Fitting a nanobody to a short chain alcohol dehydrogenase

A lysine stands out at this site on a short chain alcohol dehydrogenase from asterids, its positive charge lying beside a largely hydrophobic patch of helix and strand. The binder is a nanobody of 116 residues. All structures here are computed, and every statement about binding comes from those predictions rather than from measurement.

Target sequence: MAEVTQKLKGKVAIVTGGASGIGEATARLFAQHGARAVVIADIQDGKGRAVAVSIPSQICSYVQCDVSDENQVKAMVDWTVQKYGQLDIMFSNAGVVGPLAHPPLR

Starting nanobody: EVQLVESGGGLVQAGGSLGLSCSASGLIDSILLTGWYRQAPGKQREFVARISPVGNTNYADTVKGRFTISRDNAKNTVYLQMNSLKPEDTAVYYCSSLDVTMERYWGQGTLVTVSS

Predicted complex (target, then binder):
Amino acid sequence: MAEVTQKLKGKVAIVTGGASGIGEATARLFAQHGARAVVIADIQDGKGRAVAVSIPSQICSYVQCDVSDENQVKAMVDWTVQKYGQLDIMFSNAGVVGPLAHPPLR
Amino acid sequence: EVQLVESGGGLVQAGGSLGLSCSASGLIDSILLTGWYRQAPGKQREFVARISPVGNTNYADTVKGRFTISRDNAKNTVYLQMNSLKPEDTAVYYCSSLDVTMERYWGQGTLVTVSS
């Protein structure tokens, strides 16, 4: 099997809407490109946990988050930084406004 | 590092159809989304449609049911089939790709004019 370029080595990413569709596909690509951690954030807890366990297990976690609720988004980010020490990338199904709209958290 | 080339723009009557193509080349193995944006004169550029490498799609509400995005991975080409065109669809259409590092690439754009 051909190796995939490891552009995300050492990086921590959140994928909102990661339980299905483009979000799920994005989470898998992040893992394939060497992400240190991928956090699946969704309100579809069963589907989101299933995606998380289907990705090699050391790097993928699931967090419930309703992204329409600013407090839940803050809690998701805080949890990620507490667990992994950094946040480099936030991918949103609603339009990829994470790193393009503001710098990653340290 | 990624080059995108659009084709297929032109003049079409309202109610008509037009197909756009976007060919990608370069270091494309890390592209997580490819899609179409459009910009009418004096307006902000707006999202039209996007597709993942495995075929998941999203559409802007203004084009749902009229536009279809698809891809041919063997040709590294993404298509936008535009049906039931309206004068409001007149714009420069840009192909865009987003890679896993969140870097975005743009084509030069192709003009679509829908006449009444």

Residues are numbered sequentially along each chain, not by an antibody scheme. At the start, the binder's Glu1, Ser30 and Asp99 make polar contacts with the target's lysine, Lys7. Its CDR1 and CDR3 loops cover target Phe30 and Phe91, while CDR2 rests on target Ile22. Each variant is built on, and compared with, the working design, meaning the best so far. Mutations are always in the binder.

In this binder, Val100Ile is predicted to reduce binding. Val100, in CDR3, sits among the target's Lys7, Leu8, Phe30 and His33. Isoleucine keeps these neighbors and reaches Leu29, but the binder's Glu1 loses its salt bridge to Lys7. The extra carbon may be more than this space comfortably holds, and valine stays.

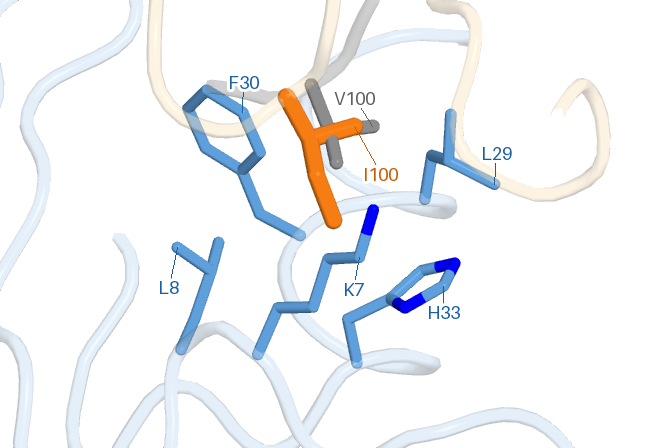
Val100Ile with target Lys7, Leu8, Leu29, Phe30 and His33; in close-ups, old side chains are gray, new ones orange and target residues blue. Throughout, dashed lines are the polar contacts of just the one model drawn; the description keeps to bonds found in a majority of the models.

It would seem that Leu32Ile leaves predicted affinity for the target higher. This CDR1 side chain keeps the target's Phe30 and Phe91 while trading Thr26 for Leu29. Isoleucine is the same size as leucine but branches nearer the backbone, which may suit this nonpolar surface better. The variant becomes the working design.

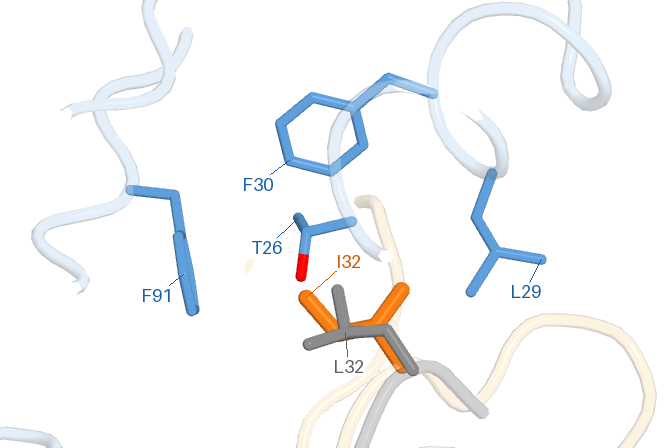
Leu32Ile with target Thr26, Leu29, Phe30 and Phe91.

For Asn56Tyr + Val100Ile + Thr101Val, the model expects binding to fall. Tyr56 adds the target's Ala25 to the CDR2 contacts, and Ile100 again reaches Leu29. However, Val101 only grazes target Lys7, where threonine was packed, and the binder's Ile32 leaves target Phe30. Val100Ile was unfavorable alone, but the others may contribute. None is kept.

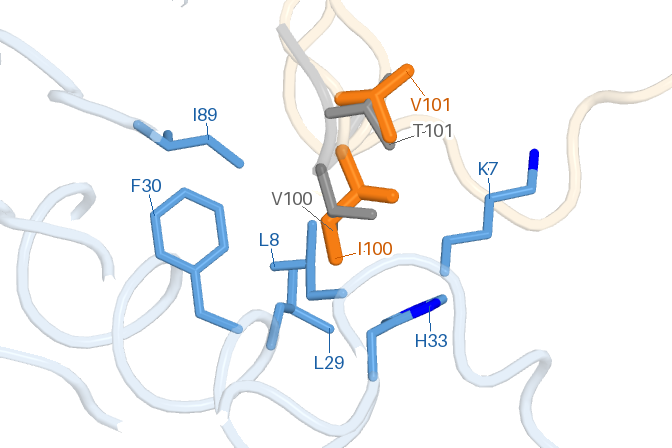
Val100Ile and Thr101Val with target Lys7, Leu8, Leu29, Phe30, His33 and Ile89.

Ser30Asn is expected to make the nanobody bind far worse. Ser30, in CDR1, hydrogen bonds to the target's Lys7 and lies against His33. Asparagine makes only glancing contacts, and the binder shifts position. Its longer amide apparently cannot reproduce the geometry of the short hydroxyl, so serine remains.

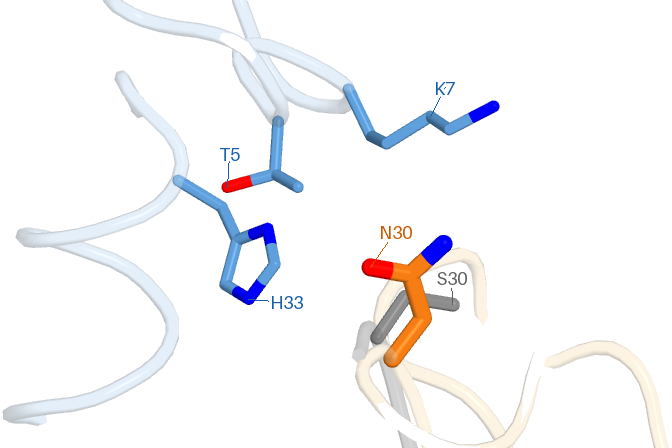
Ser30Asn with target Thr5, Lys7 and His33.

The binder bearing Asp29Tyr is predicted to engage the target less tightly than the working design does. Asp29 hydrogen bonds to the backbone of target Thr5 and, through its own backbone, to target His33. Tyrosine simply leans on Thr5, probably a poor exchange for those bonds, and is not adopted.

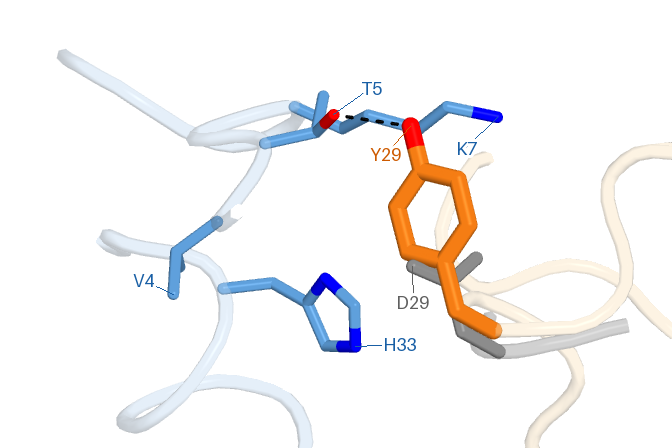
Asp29Tyr with target Val4, Thr5, Lys7 and His33.

In this binder, Leu33Gln + Asn56Gln + Thr101Ser sharply reduces predicted binding, and no reliable complex emerges. The original residues touched the target's Ile22 and Phe91, Gly21 and Ile22, and Lys7, respectively. A polar amide in place of Leu33 is a plausible cause, though the effects cannot be separated. The working design stands.

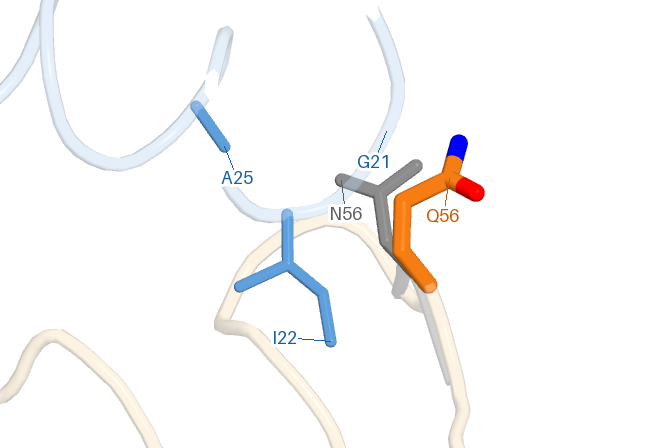
Asn56Gln with target Gly21, Ile22 and Ala25.

It would seem that Asn56Val + Asn58Asp + Tyr59Asn, all in CDR2, raises predicted affinity. Val56 covers the target's Gly21 and Ile22 as asparagine did, but with a nonpolar surface. Asp58 retains only slight contact with Ile22, and position 59 has no steady contact before or after. The binder settles differently, its Ile32 leaving target Phe91. No single mutation can be credited, and all three enter the working design.

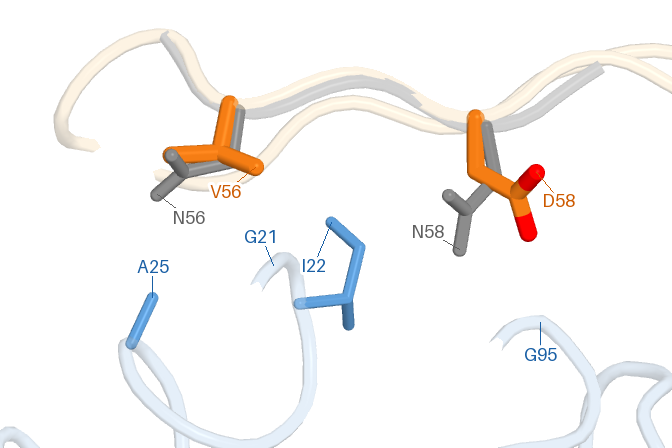
Asn56Val and Asn58Asp with target Gly21, Ile22, Ala25 and Gly95, the old binder laid onto the new pose.

For Leu33Phe, the model expects binding to drop. Leu33, in CDR1, spans the target's Ile22 and Phe91, whereas phenylalanine keeps only Phe91. The binder moves, and its Ile32 and Pro53 lose target Leu29, although other contacts form. The rigid ring seems a poorer fit, so leucine is retained.

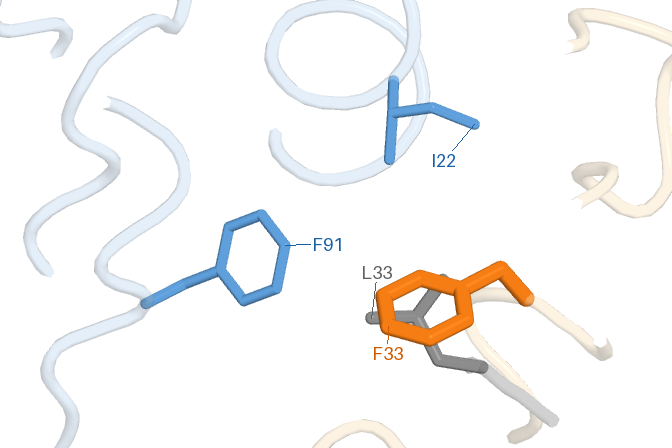
Leu33Phe with target Ile22 and Phe91.

Arg50Tyr is expected to make the nanobody bind worse. In the working design, this CDR2 arginine touches the target's Ile22 and Pro103 and hydrogen bonds to Asn93. Tyrosine keeps Ile22 and finds Val96 and Val97 in an altered pose, while the binder's Leu98 and Met102 lose target Phe91 and Phe30. The new contacts apparently do not repay these losses or the missing bond to Asn93, and arginine stays.

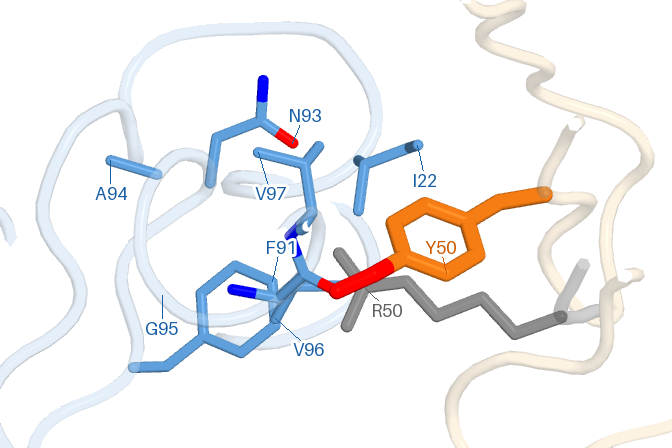
Arg50Tyr with target Ile22, Phe91 and Asn93 through Val97.

The binder bearing Asp29Leu + Thr57Phe + Val100Thr is predicted to engage far less tightly than the working design, with no dependable placement on the target. Asp29 and Thr57 were by now only lightly in contact, whereas Val100 was well packed. Threonine would bring a hydroxyl beside target Leu8 and Phe30, a possible but unproven cause. The set is discarded.

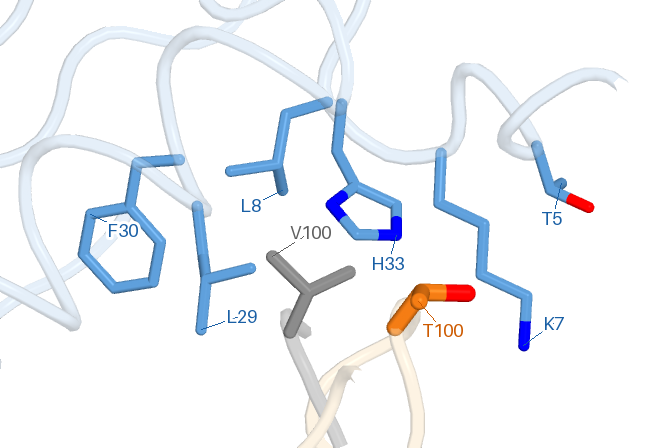
Val100Thr with target Thr5, Lys7, Leu8, Leu29, Phe30 and His33, the variant laid onto the earlier pose.

In this binder, Asp58Gly is predicted to reduce binding greatly. Both residues merely brush the target's Ile22, and the binder's Ile32 even regains target Phe91. The contacts do not explain the loss, and Asp58 is kept.

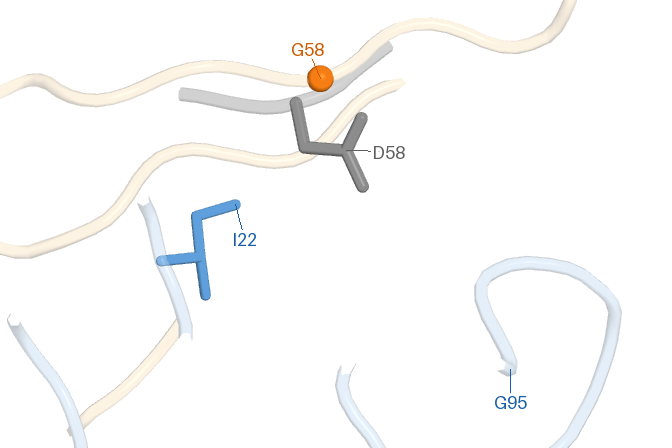
Asp58Gly with target Ile22 and Gly95.

It would seem that Val54Met + Thr57Trp + Asp99Tyr leaves predicted affinity about where it was. Met54 extends over the target's Ala25, Arg28 and Leu29, which valine scarcely approached, while Trp57 remains peripheral. Tyr99 gives up the salt bridge to target Lys7, and in the shifted pose the binder's Ser30 loses its hydrogen bond there too. Gains and losses may cancel, and the working design is unchanged.

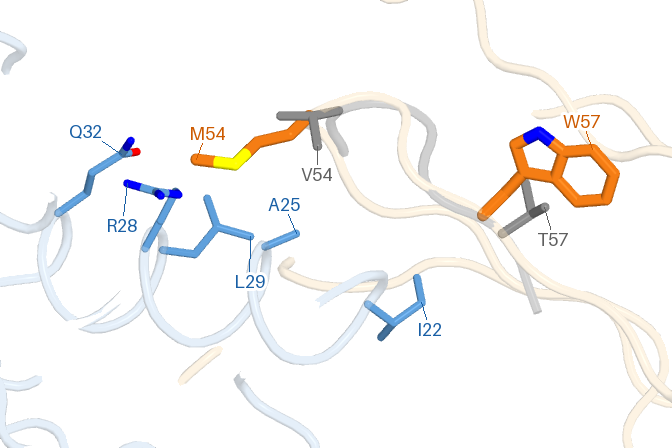
Val54Met and Thr57Trp with target Ile22, Ala25, Arg28, Leu29 and Gln32.

For Val100Leu, the model expects binding to fall. Leucine meets the same target residues as valine, but the binder is displaced. Its Ser30 and Thr101 no longer pack against target Lys7, and its Asp99 loses the salt bridge. As with isoleucine, a larger side chain seems to disturb the arrangement around the lysine, so valine remains.

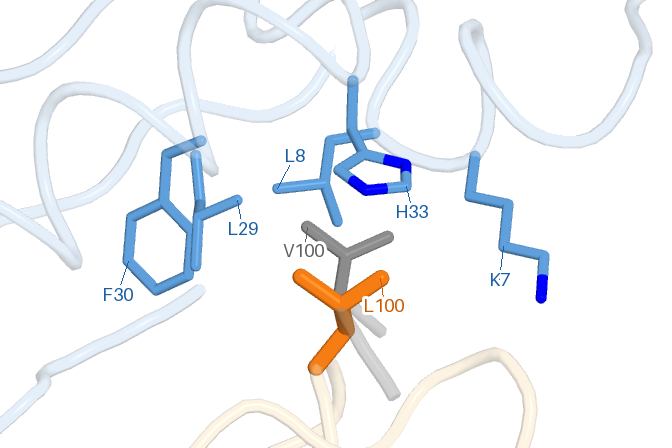
Val100Leu with target Lys7, Leu8, Leu29, Phe30 and His33.

Val54Ile is expected to make little difference to binding. Either side chain just skims the target's Ala25, so the added carbon probably has little to act on at this edge of CDR2. The mutation is not taken up.

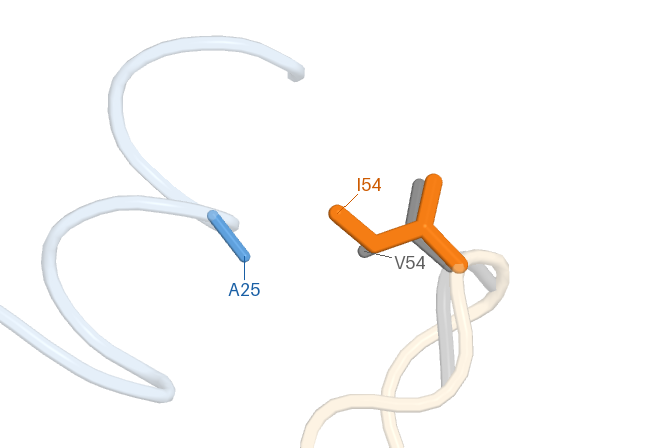
Val54Ile with target Ala25.

The binder bearing Val100Asn is predicted to engage much less tightly than the working design, and no credible pose is found. Asparagine would put an amide where valine meets the target's Leu8 and Phe30, nonpolar side chains that offer no hydrogen bonds. The position appears to need hydrophobic character as well as small size, and valine is retained.

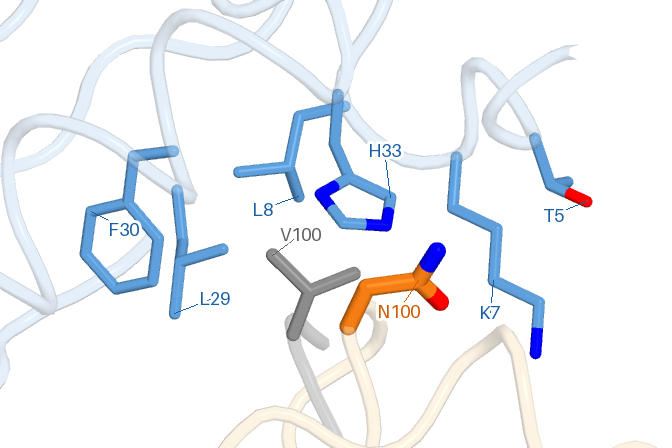
Val100Asn with target Thr5, Lys7, Leu8, Leu29, Phe30 and His33, the variant laid onto the earlier pose.

In this binder, Arg50Leu + Ser52Phe + Pro53Trp strongly reduces predicted binding. Leu50 touches target Val97 but lacks arginine's bond to Asn93. The new rings spread CDR2 across the target's Ile22, Ala25, Thr26, Val96 and Val97. The pose changes, with the binder's Leu33 losing target Ile22 and Phe91 and its Ile32 losing Phe30. Added bulk may pry CDR1 from its seat, and the set is dropped.

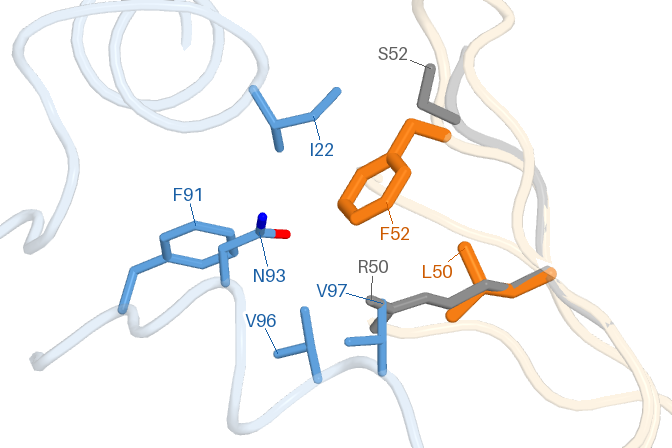
Arg50Leu and Ser52Phe with target Ile22, Phe91, Asn93, Val96 and Val97, the old binder laid onto the new pose.

It would seem that Asp29Lys + Ser52Asn + Thr57Arg leaves predicted affinity much lower. Asn52 gains firmer contact with target Ile22 than serine had, Lys29 and Arg57 remain marginal like their predecessors, and the binder shifts. Added positive charge might be unwelcome, but the contacts give no clear explanation. None is carried forward.

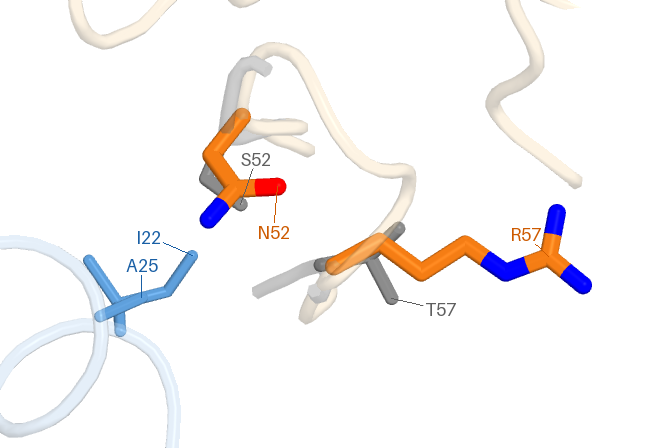
Ser52Asn and Thr57Arg with target Ile22 and Ala25.

For Asp58Thr, the model expects binding to fall steeply. As with glycine, contact with target Ile22 stays faint and the binder's Ile32 regains target Phe91. Both replacements remove a carboxylate, which may matter through charge or loop shape, though the contacts do not show how. Aspartate stays.

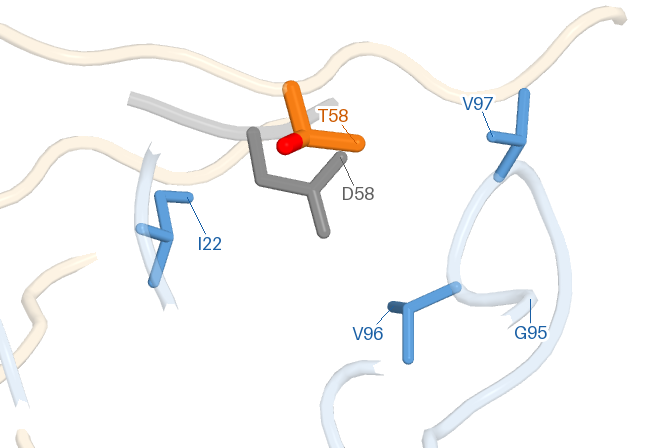
Asp58Thr with target Ile22, Gly95, Val96 and Val97.

The best design overall carries Leu32Ile + Asn56Val + Asn58Asp + Tyr59Asn. Its predicted binding is far better than that of the starting nanobody, although confidence in the modelled interface is only moderate.

Final nanobody: EVQLVESGGGLVQAGGSLGLSCSASGLIDSIILTGWYRQAPGKQREFVARISPVGVTDNADTVKGRFTISRDNAKNTVYLQMNSLKPEDTAVYYCSSLDVTMERYWGQGTLVTVSS

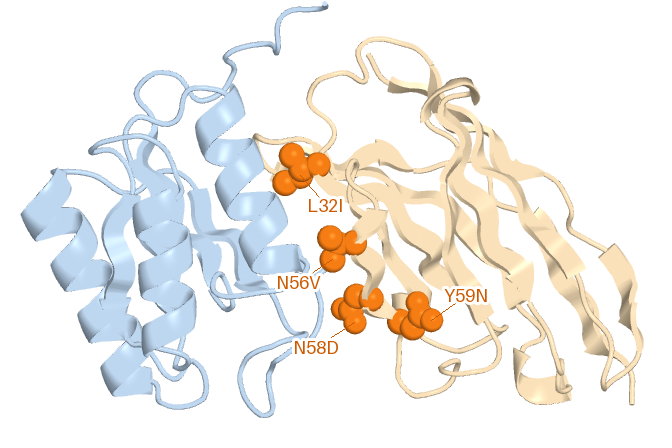
The final complex, target pale blue and binder pale orange, with side chains that differ from the start as orange spheres.

For this target, the predictions favor closely fitted aliphatic side chains on the hydrophobic patch. The binder's Ile32 covers target Leu29 and Phe30, its Leu33 spans Ile22 and Phe91, and its Val100 fits beside Leu8 and Phe30. Binder Val56, Leu98 and Met102 extend this surface, though none was tested alone.

Among polar residues, they favor the small hydroxyl of binder Ser30 at target Lys7, and binder Arg50 reaching target Asn93. Aspartate is preferred at binder position 58 despite its slight contact. Binder Asp99 pairs with Lys7, but its replacement was tolerated alongside other mutations, and position 54 appears permissive.

The changes to avoid, by these predictions, are a larger or polar side chain at binder position 100, the tested aromatic rings at 29, 33 and 50, an amide at 30, and loss of the carboxylate at 58. Extra contacts seem to be of little value when they unseat those already in place.